# Reshaping a minibinder against a Macrococcus caseolyticus DUF2513 protein

A histidine, sitting where a strand ran into a glycine-rich, acidic loop, was the most distinctive residue of this site on the DUF2513 domain-containing protein of Macrococcus caseolyticus. Facing it was a helical minibinder of 92 residues. All structures and binding effects were computed rather than measured.

Target sequence: MQLKPDCVRQLLLAIEEQLNFNELKTVTDLKLDDSFALDDYLYSTKKLNEAGFINAKKLHGDGEIFDYYIVDMTFEGHEYLETIRSPKAWNFAKEKAADLGSFSLKTLGTIAQGYIETYIKGLF

Starting binder: MPTREERLARSLRRFFRRNRDFIRREMGLELSDEDIEALARFVARNMAAIGEEEEDVIDIYLSGIAYVPGIKPTVADLDASARIIRRYLASQ

In silico complex, binder last:
């Protein structure tokens, strides 16, 4: 199953907006853009937890994972979100990632950060 | 001879009944007899399928609690769930 960068970004933004301190919400409790299937959001949650960007707990049913509790976003997750938050930086990053043939989260974050830095330099 | 799942369900049902006050204090959760039966069956079925390691049993229990009507767990309930399951496992 493919990790979809736009799905990841939407999920991180939703977690930041909707999950209060010391609160638990499931992925299905979040108000999420319906341009992605639930399985895309669940897969993104699994991978973001593996990457250390969020802390999540599996919800089991009949020997399968049905959902996740989102516990919080880690510092690393917050820092990554800041690099990709700007729609301009994000759209630029996706365009250049397509040119490179790589849509890894690391590549997208690196390109988006470079966009921001170049923009700031142009202001001086 | 009862299956492993049936033995687990019986054990869990007994534990939840005996520890109803403890669970209420730890989580604010008032388990009815119907809740206990449903939860014990859910946890036993998933323990038989997934395993009986502490980390897995905590996650399975929390999964069962997530679907009890009127329950909205908080982060504090993660720690409470761990304490409840450690008590169960220690009693086995």

That histidine, target His60, initially touched binder Ile50, Ile60 and Ser63. Binder helix 2 met the adjoining loop, helix 3 lay against the strands, and helix 4 reached target Asn22, Leu24 and Val71. Each variant made one swap in the template, meaning the best design so far, and only improvements were carried forward.

## S63V

Variant S63V showed a loss in predicted affinity. Binder Ser63, in helix 3, had touched target Leu59 and hydrogen-bonded to the backbone of target His60. The variant could not be placed reliably, perhaps because valine lacked the hydroxyl for that bond.

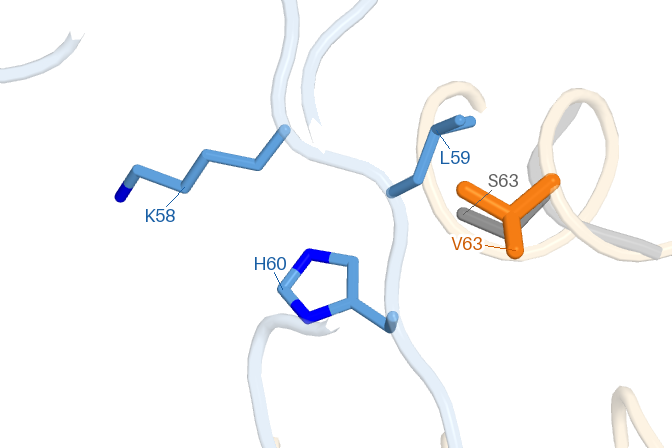
S63V laid onto the earlier pose, with the old side chain gray, the new one orange, and target Lys58, Leu59 and His60 blue. These views use one predicted model apiece and draw its polar contacts as dashes; the text counts only contacts that most of the models share.

## T74Y

For T74Y, modelled binding was lower. Thr74, in a binder loop, had only grazed target Asn22 and Leu24, yet tyrosine left the binding arrangement uncertain. Such light contacts did not explain the loss.

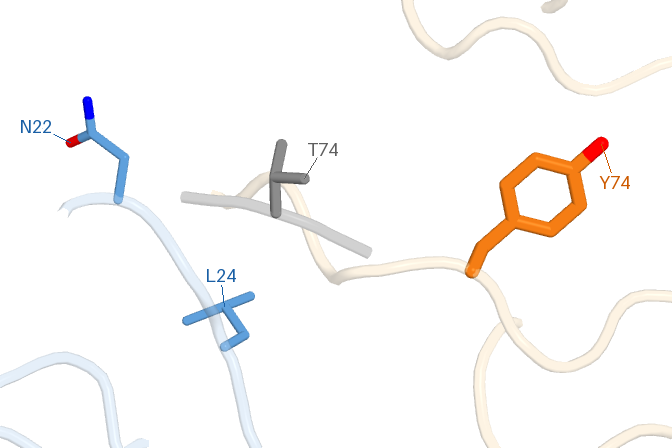
T74Y laid onto the earlier pose, beside target Asn22 and Leu24.

## L62S

The predicted effect of L62S was weaker binding. Leu62 of binder helix 3 had rested against target Tyr69, and no dependable complex emerged with serine. A small polar group was probably a poor partner for the aromatic ring.

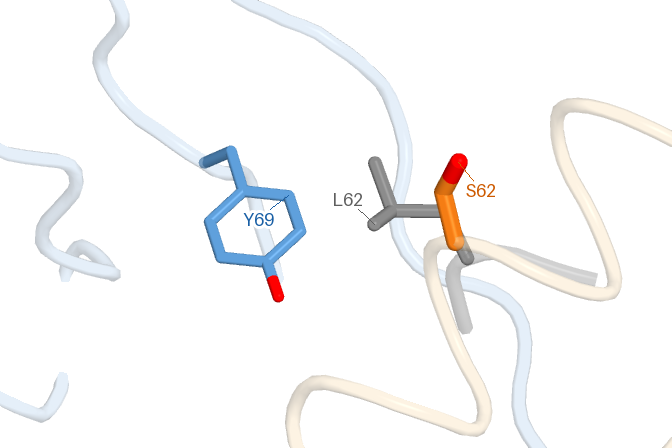
L62S beside target Tyr69.

## I50H

Variant I50H led to a predicted affinity gain and became the template. In binder helix 2, histidine kept isoleucine's contacts with target His60 and Gly63, reached target Ile65, and hydrogen-bonded to the Gly63 backbone. A ring able both to pack and to bond plausibly suited this loop. Binder Phe42 and Asn46 also settled against target His60, while binder Ala66 left target Tyr69.

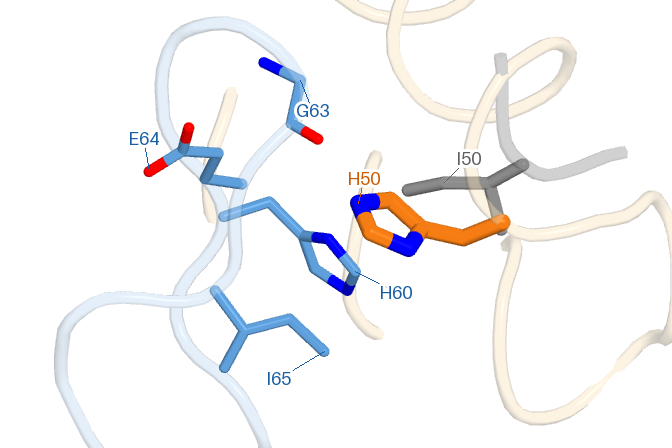
I50H among target His60, Gly63, Glu64 and Ile65.

## N46M

Once N46M was in the sequence, computed affinity was far lower. Asn46 of binder helix 2 had touched target His60 and hydrogen-bonded to the backbone of target Gly61 and Gly63. Methionine had no side-chain amide for those bonds, which may explain why no trustworthy pose was found.

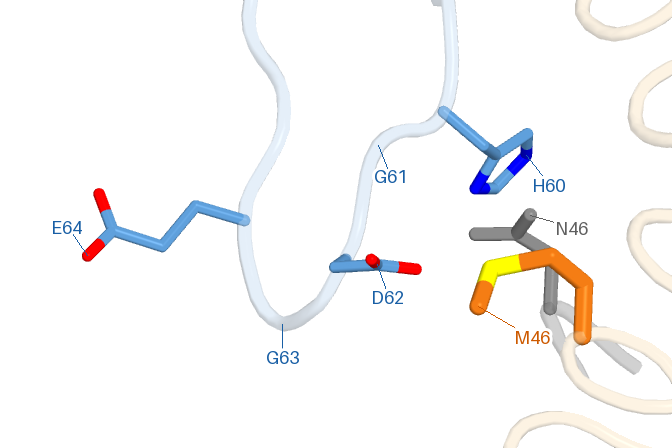
N46M beside the target segment from His60 to Glu64.

## D59H

Versus the template, D59H was predicted to be a much weaker binder. Asp59 of binder helix 3 had lain against target Lys57 and hydrogen-bonded to the backbone of target Lys58. Histidine left the docking unresolved, suggesting that a carboxylate mattered beside these lysines.

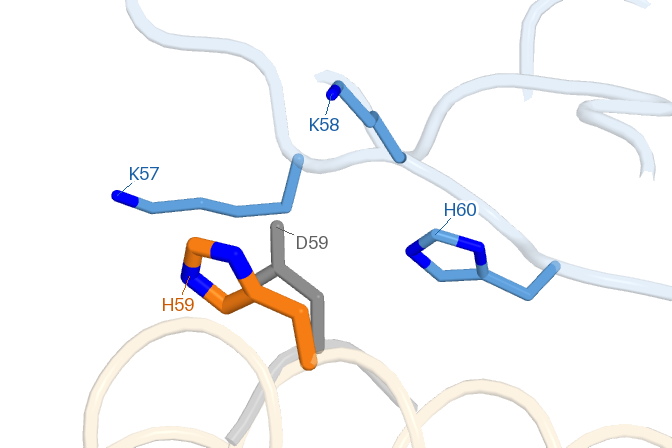
D59H near target Lys57, Lys58 and His60.

## R45K

Variant R45K registered a gain in computed affinity and joined I50H in the template. In binder helix 2, lysine touched target Asp62 and formed a salt bridge with it, just as arginine had. The positive charge was preserved, and the contacts offered no reason for the gain.

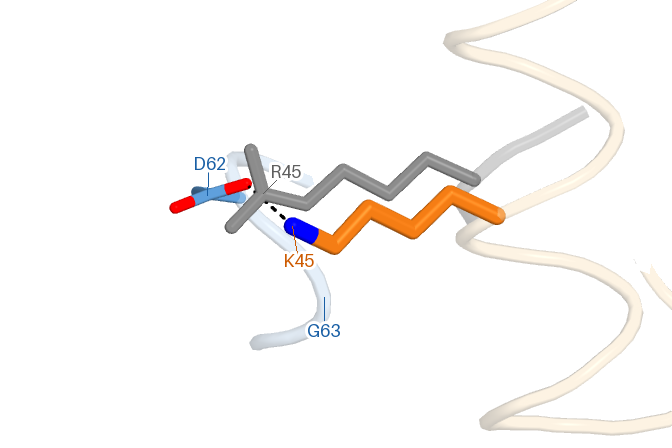
R45K beside target Asp62 and Gly63.

## L78Y

For L78Y, expected binding was lower. Leu78 of binder helix 4 had packed against target Lys57 and Val71. Tyrosine stayed against Lys57 and hydrogen-bonded to it but lost Val71, so the polar bond apparently did not repay the lost hydrophobic fit.

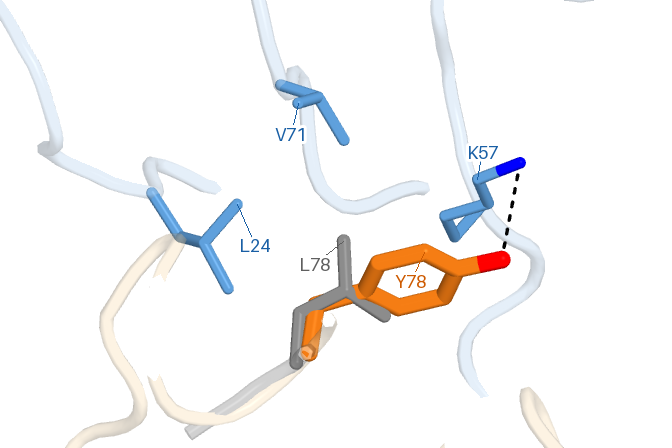
L78Y with target Leu24, Lys57 and Val71.

## I36V

The modelled effect of I36V was that binding stayed about the same, and the swap was not kept. At this position in binder helix 2, neither isoleucine nor the smaller valine touched the target consistently.

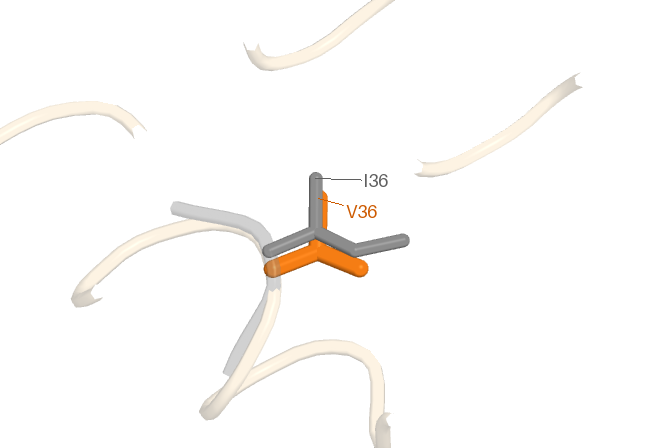
I36V, with no target residue near enough to draw.

## I60S

Variant I60S brought a predicted affinity loss. Ile60 of binder helix 3 had packed against target His60, which serine hardly reached, and binder Phe42 also lost that histidine. New polar contacts, including a salt bridge from binder Asp59 to target Lys57, seemingly could not replace the packing.

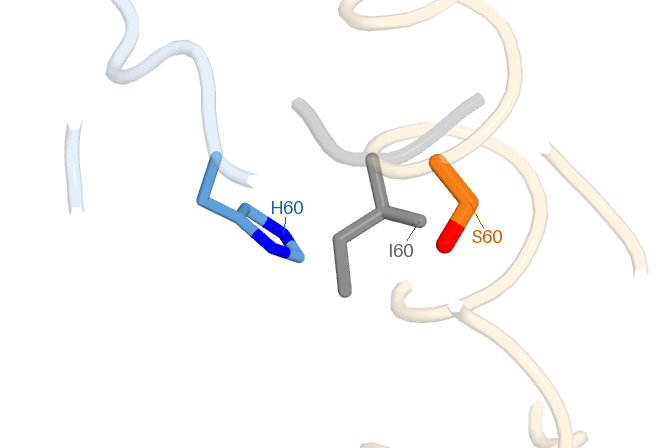
I60S beside target His60.

## P73V

With P73V in place, modelled affinity fell sharply. Valine touched target Leu24 and Tyr69 just as proline had in this binder loop, but binder Lys45, Asn46 and His50 each lost some packing. Proline's rigid ring may have helped orient the whole binder.

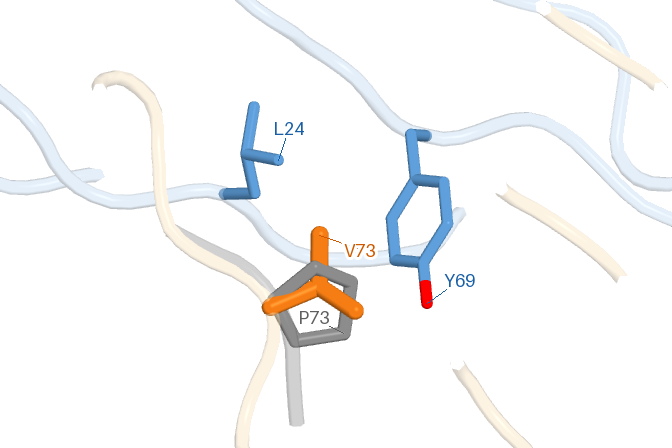
P73V with target Leu24 and Tyr69.

## I60Y

Compared with the template, I60Y was expected to bind far more weakly. Tyrosine retained isoleucine's contact with target His60, but binder Asn46 lost its packing there and its bonds to target Gly61 and Gly63. The larger ring possibly crowded that network apart.

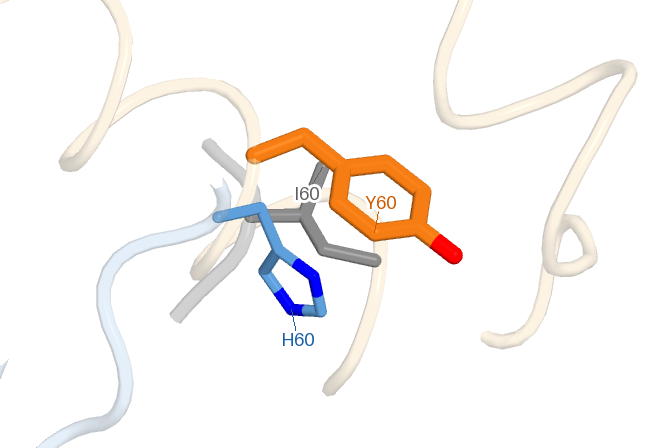
I60Y beside target His60.

## F42Q

Variant F42Q showed a large loss in predicted affinity. Phe42 of binder helix 2 had leaned on target His60 and Gly61. Glutamine yielded no convincing complex, presumably because a flexible polar chain could not stand in for a flat aromatic face.

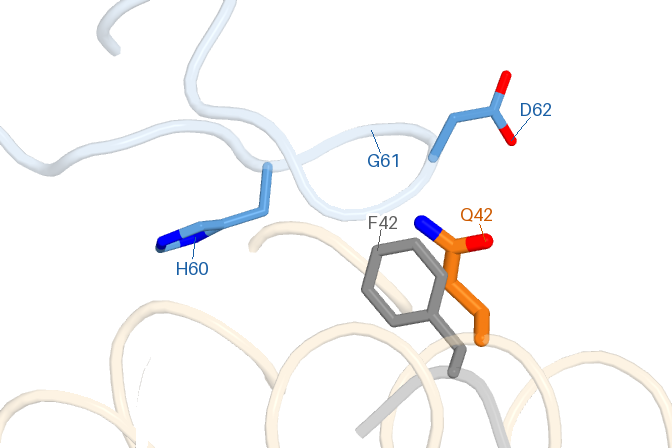
F42Q near target His60, Gly61 and Asp62.

## H50Y

For H50Y, computed binding was lower. Binder His50 had touched target His60 and Ile65 and bonded to the backbone of target Gly63. Tyrosine kept all this and added backbone bonds to target Glu64 and Ile65, while binder Asn46 lost its packing on His60. That disturbance may have outweighed the additions; richer contacts did not guarantee a better design.

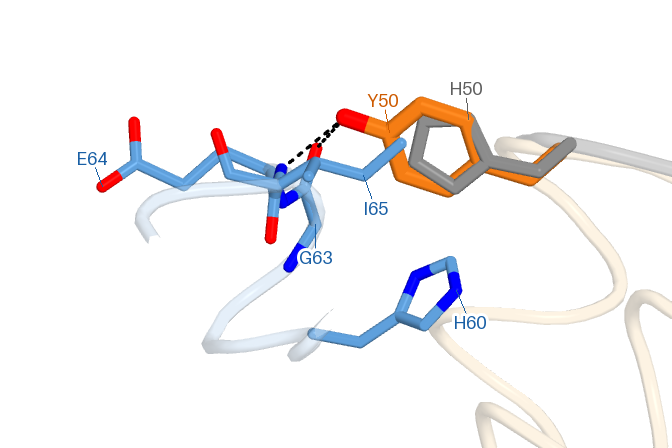
H50Y among target His60, Gly63, Glu64 and Ile65.

## D59Y

The predicted effect of D59Y was much weaker binding. Where binder Asp59 had engaged target Lys57 and Lys58, tyrosine gave no reliable placement. Like histidine, it both removed negative charge and added bulk, so either could have been responsible.

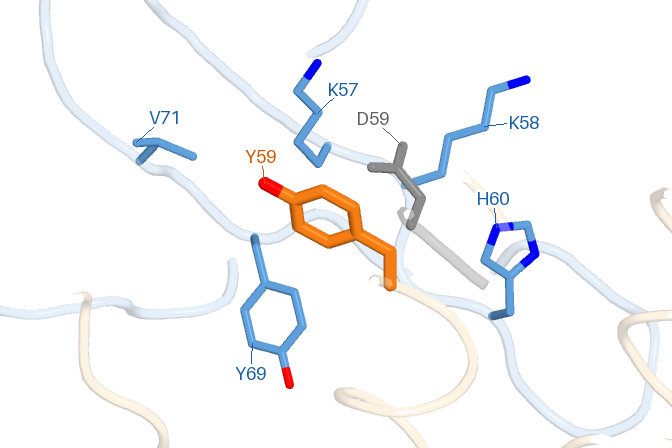
D59Y with target Lys57, Lys58, His60, Tyr69 and Val71.

## S63G

Variant S63G led to a steep predicted affinity loss. Binder Ser63 had hydrogen-bonded to the backbone of target Lys58 and His60, and glycine left the pose in doubt. Since both larger valine and smaller glycine fared worse, the hydroxyl was the likely requirement.

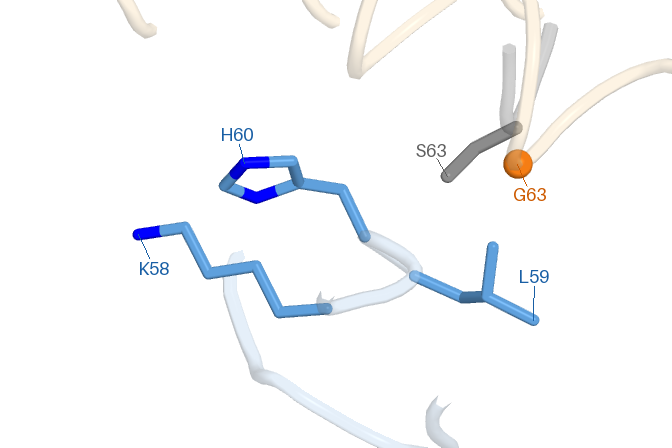
S63G beside target Lys58, Leu59 and His60.

## I60T

Once I60T was introduced, expected affinity was lower. Unlike isoleucine, threonine kept no lasting hold on target His60, and the binder shifted. Binder Phe42 left His60 for target Phe66, and binder Asn46 also lost the histidine. Isoleucine's branching alone was apparently insufficient without its hydrophobic reach.

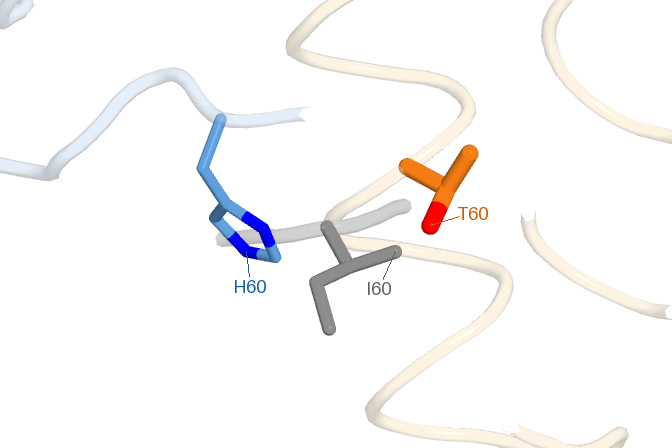
I60T beside target His60.

## P69K

Against the template, P69K was predicted to be the stronger binder, and it was carried forward. Neither residue at this position in binder helix 3 made persistent target contact, and binder Val75 even lost its backbone bond to target Asn22. The contacts did not explain the gain, though removing proline may have eased the helix.

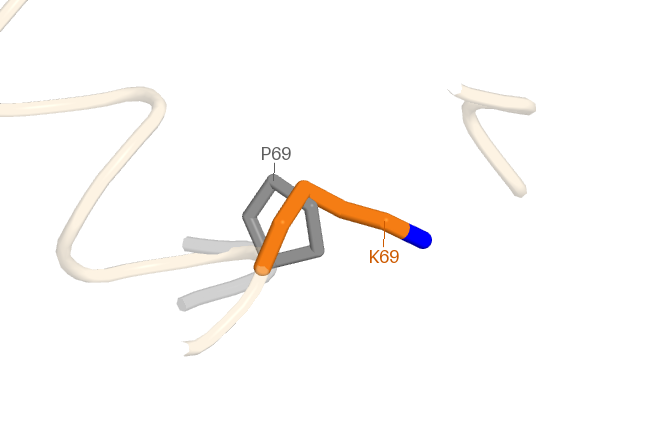
P69K, with no target residue near enough to draw.

## L62A

Variant L62A registered a loss in modelled affinity. Alanine gave up binder Leu62's contact with target Tyr69, and binder Pro73 lost target Leu24, which binder Leu78 picked up. Together with L62S, this suggested that the position needed a side chain long enough to reach the ring.

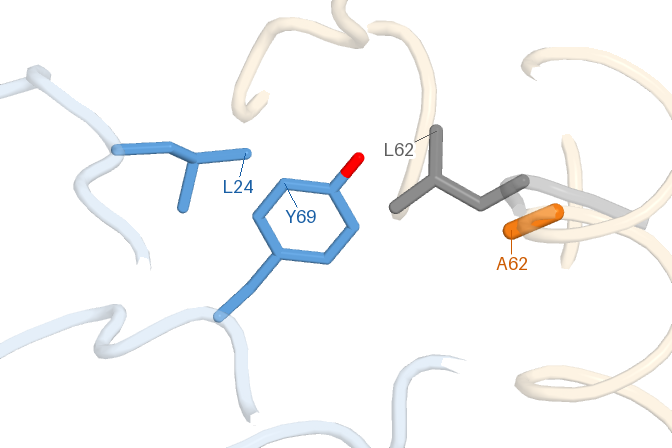
L62A with target Leu24 and Tyr69.

## The final design: I50H+R45K+P69K

The best design overall carried I50H+R45K+P69K. Its interface was modelled with confidence, and it was predicted to bind far better than the starting design.

Final binder: MPTREERLARSLRRFFRRNRDFIRREMGLELSDEDIEALARFVAKNMAAHGEEEEDVIDIYLSGIAYVKGIKPTVADLDASARIIRRYLASQ

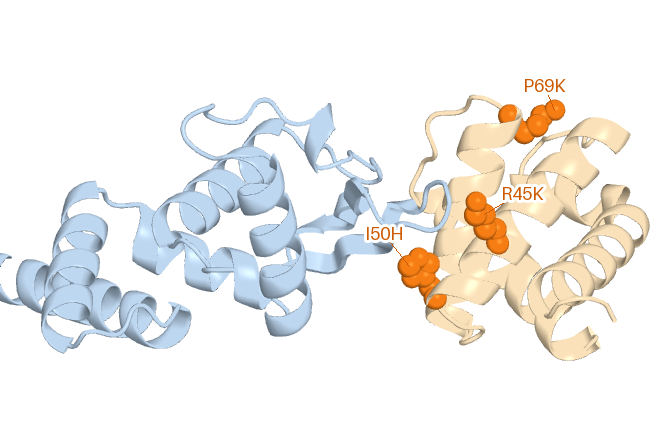
The final complex, with the target pale blue, the binder pale orange, and side chains differing from the start as orange spheres.

## What this target wanted from a binder

The predictions favored close packing around target His60, supplied by aromatic Phe42 and medium-sized, hydrophobic Ile60 of the binder. They also favored compact polar groups bonded to the target backbone: the binder's Asn46 amide and His50 ring at the loop, and its Ser63 hydroxyl and Asp59 carboxylate along the strand. Opposite target Asp62, lysine was preferred to arginine at binder position 45.

Farther along the site, the predictions favored keeping binder Leu62 and Pro73 against target Tyr69, and binder Leu78 against target Lys57. Away from direct contact, lysine did better than proline at binder position 69. The final model also paired binder Asp56 with target Lys58 and binder Lys72 with target Asp29, although no swap tested those salt bridges.

The swaps to avoid, by these predictions, were those that shrank the packing residues, removed the groups bonding to the target backbone, or replaced the binder's Pro73. Added bulk was no shortcut either, since tyrosine lowered predicted binding at every position where it was tried.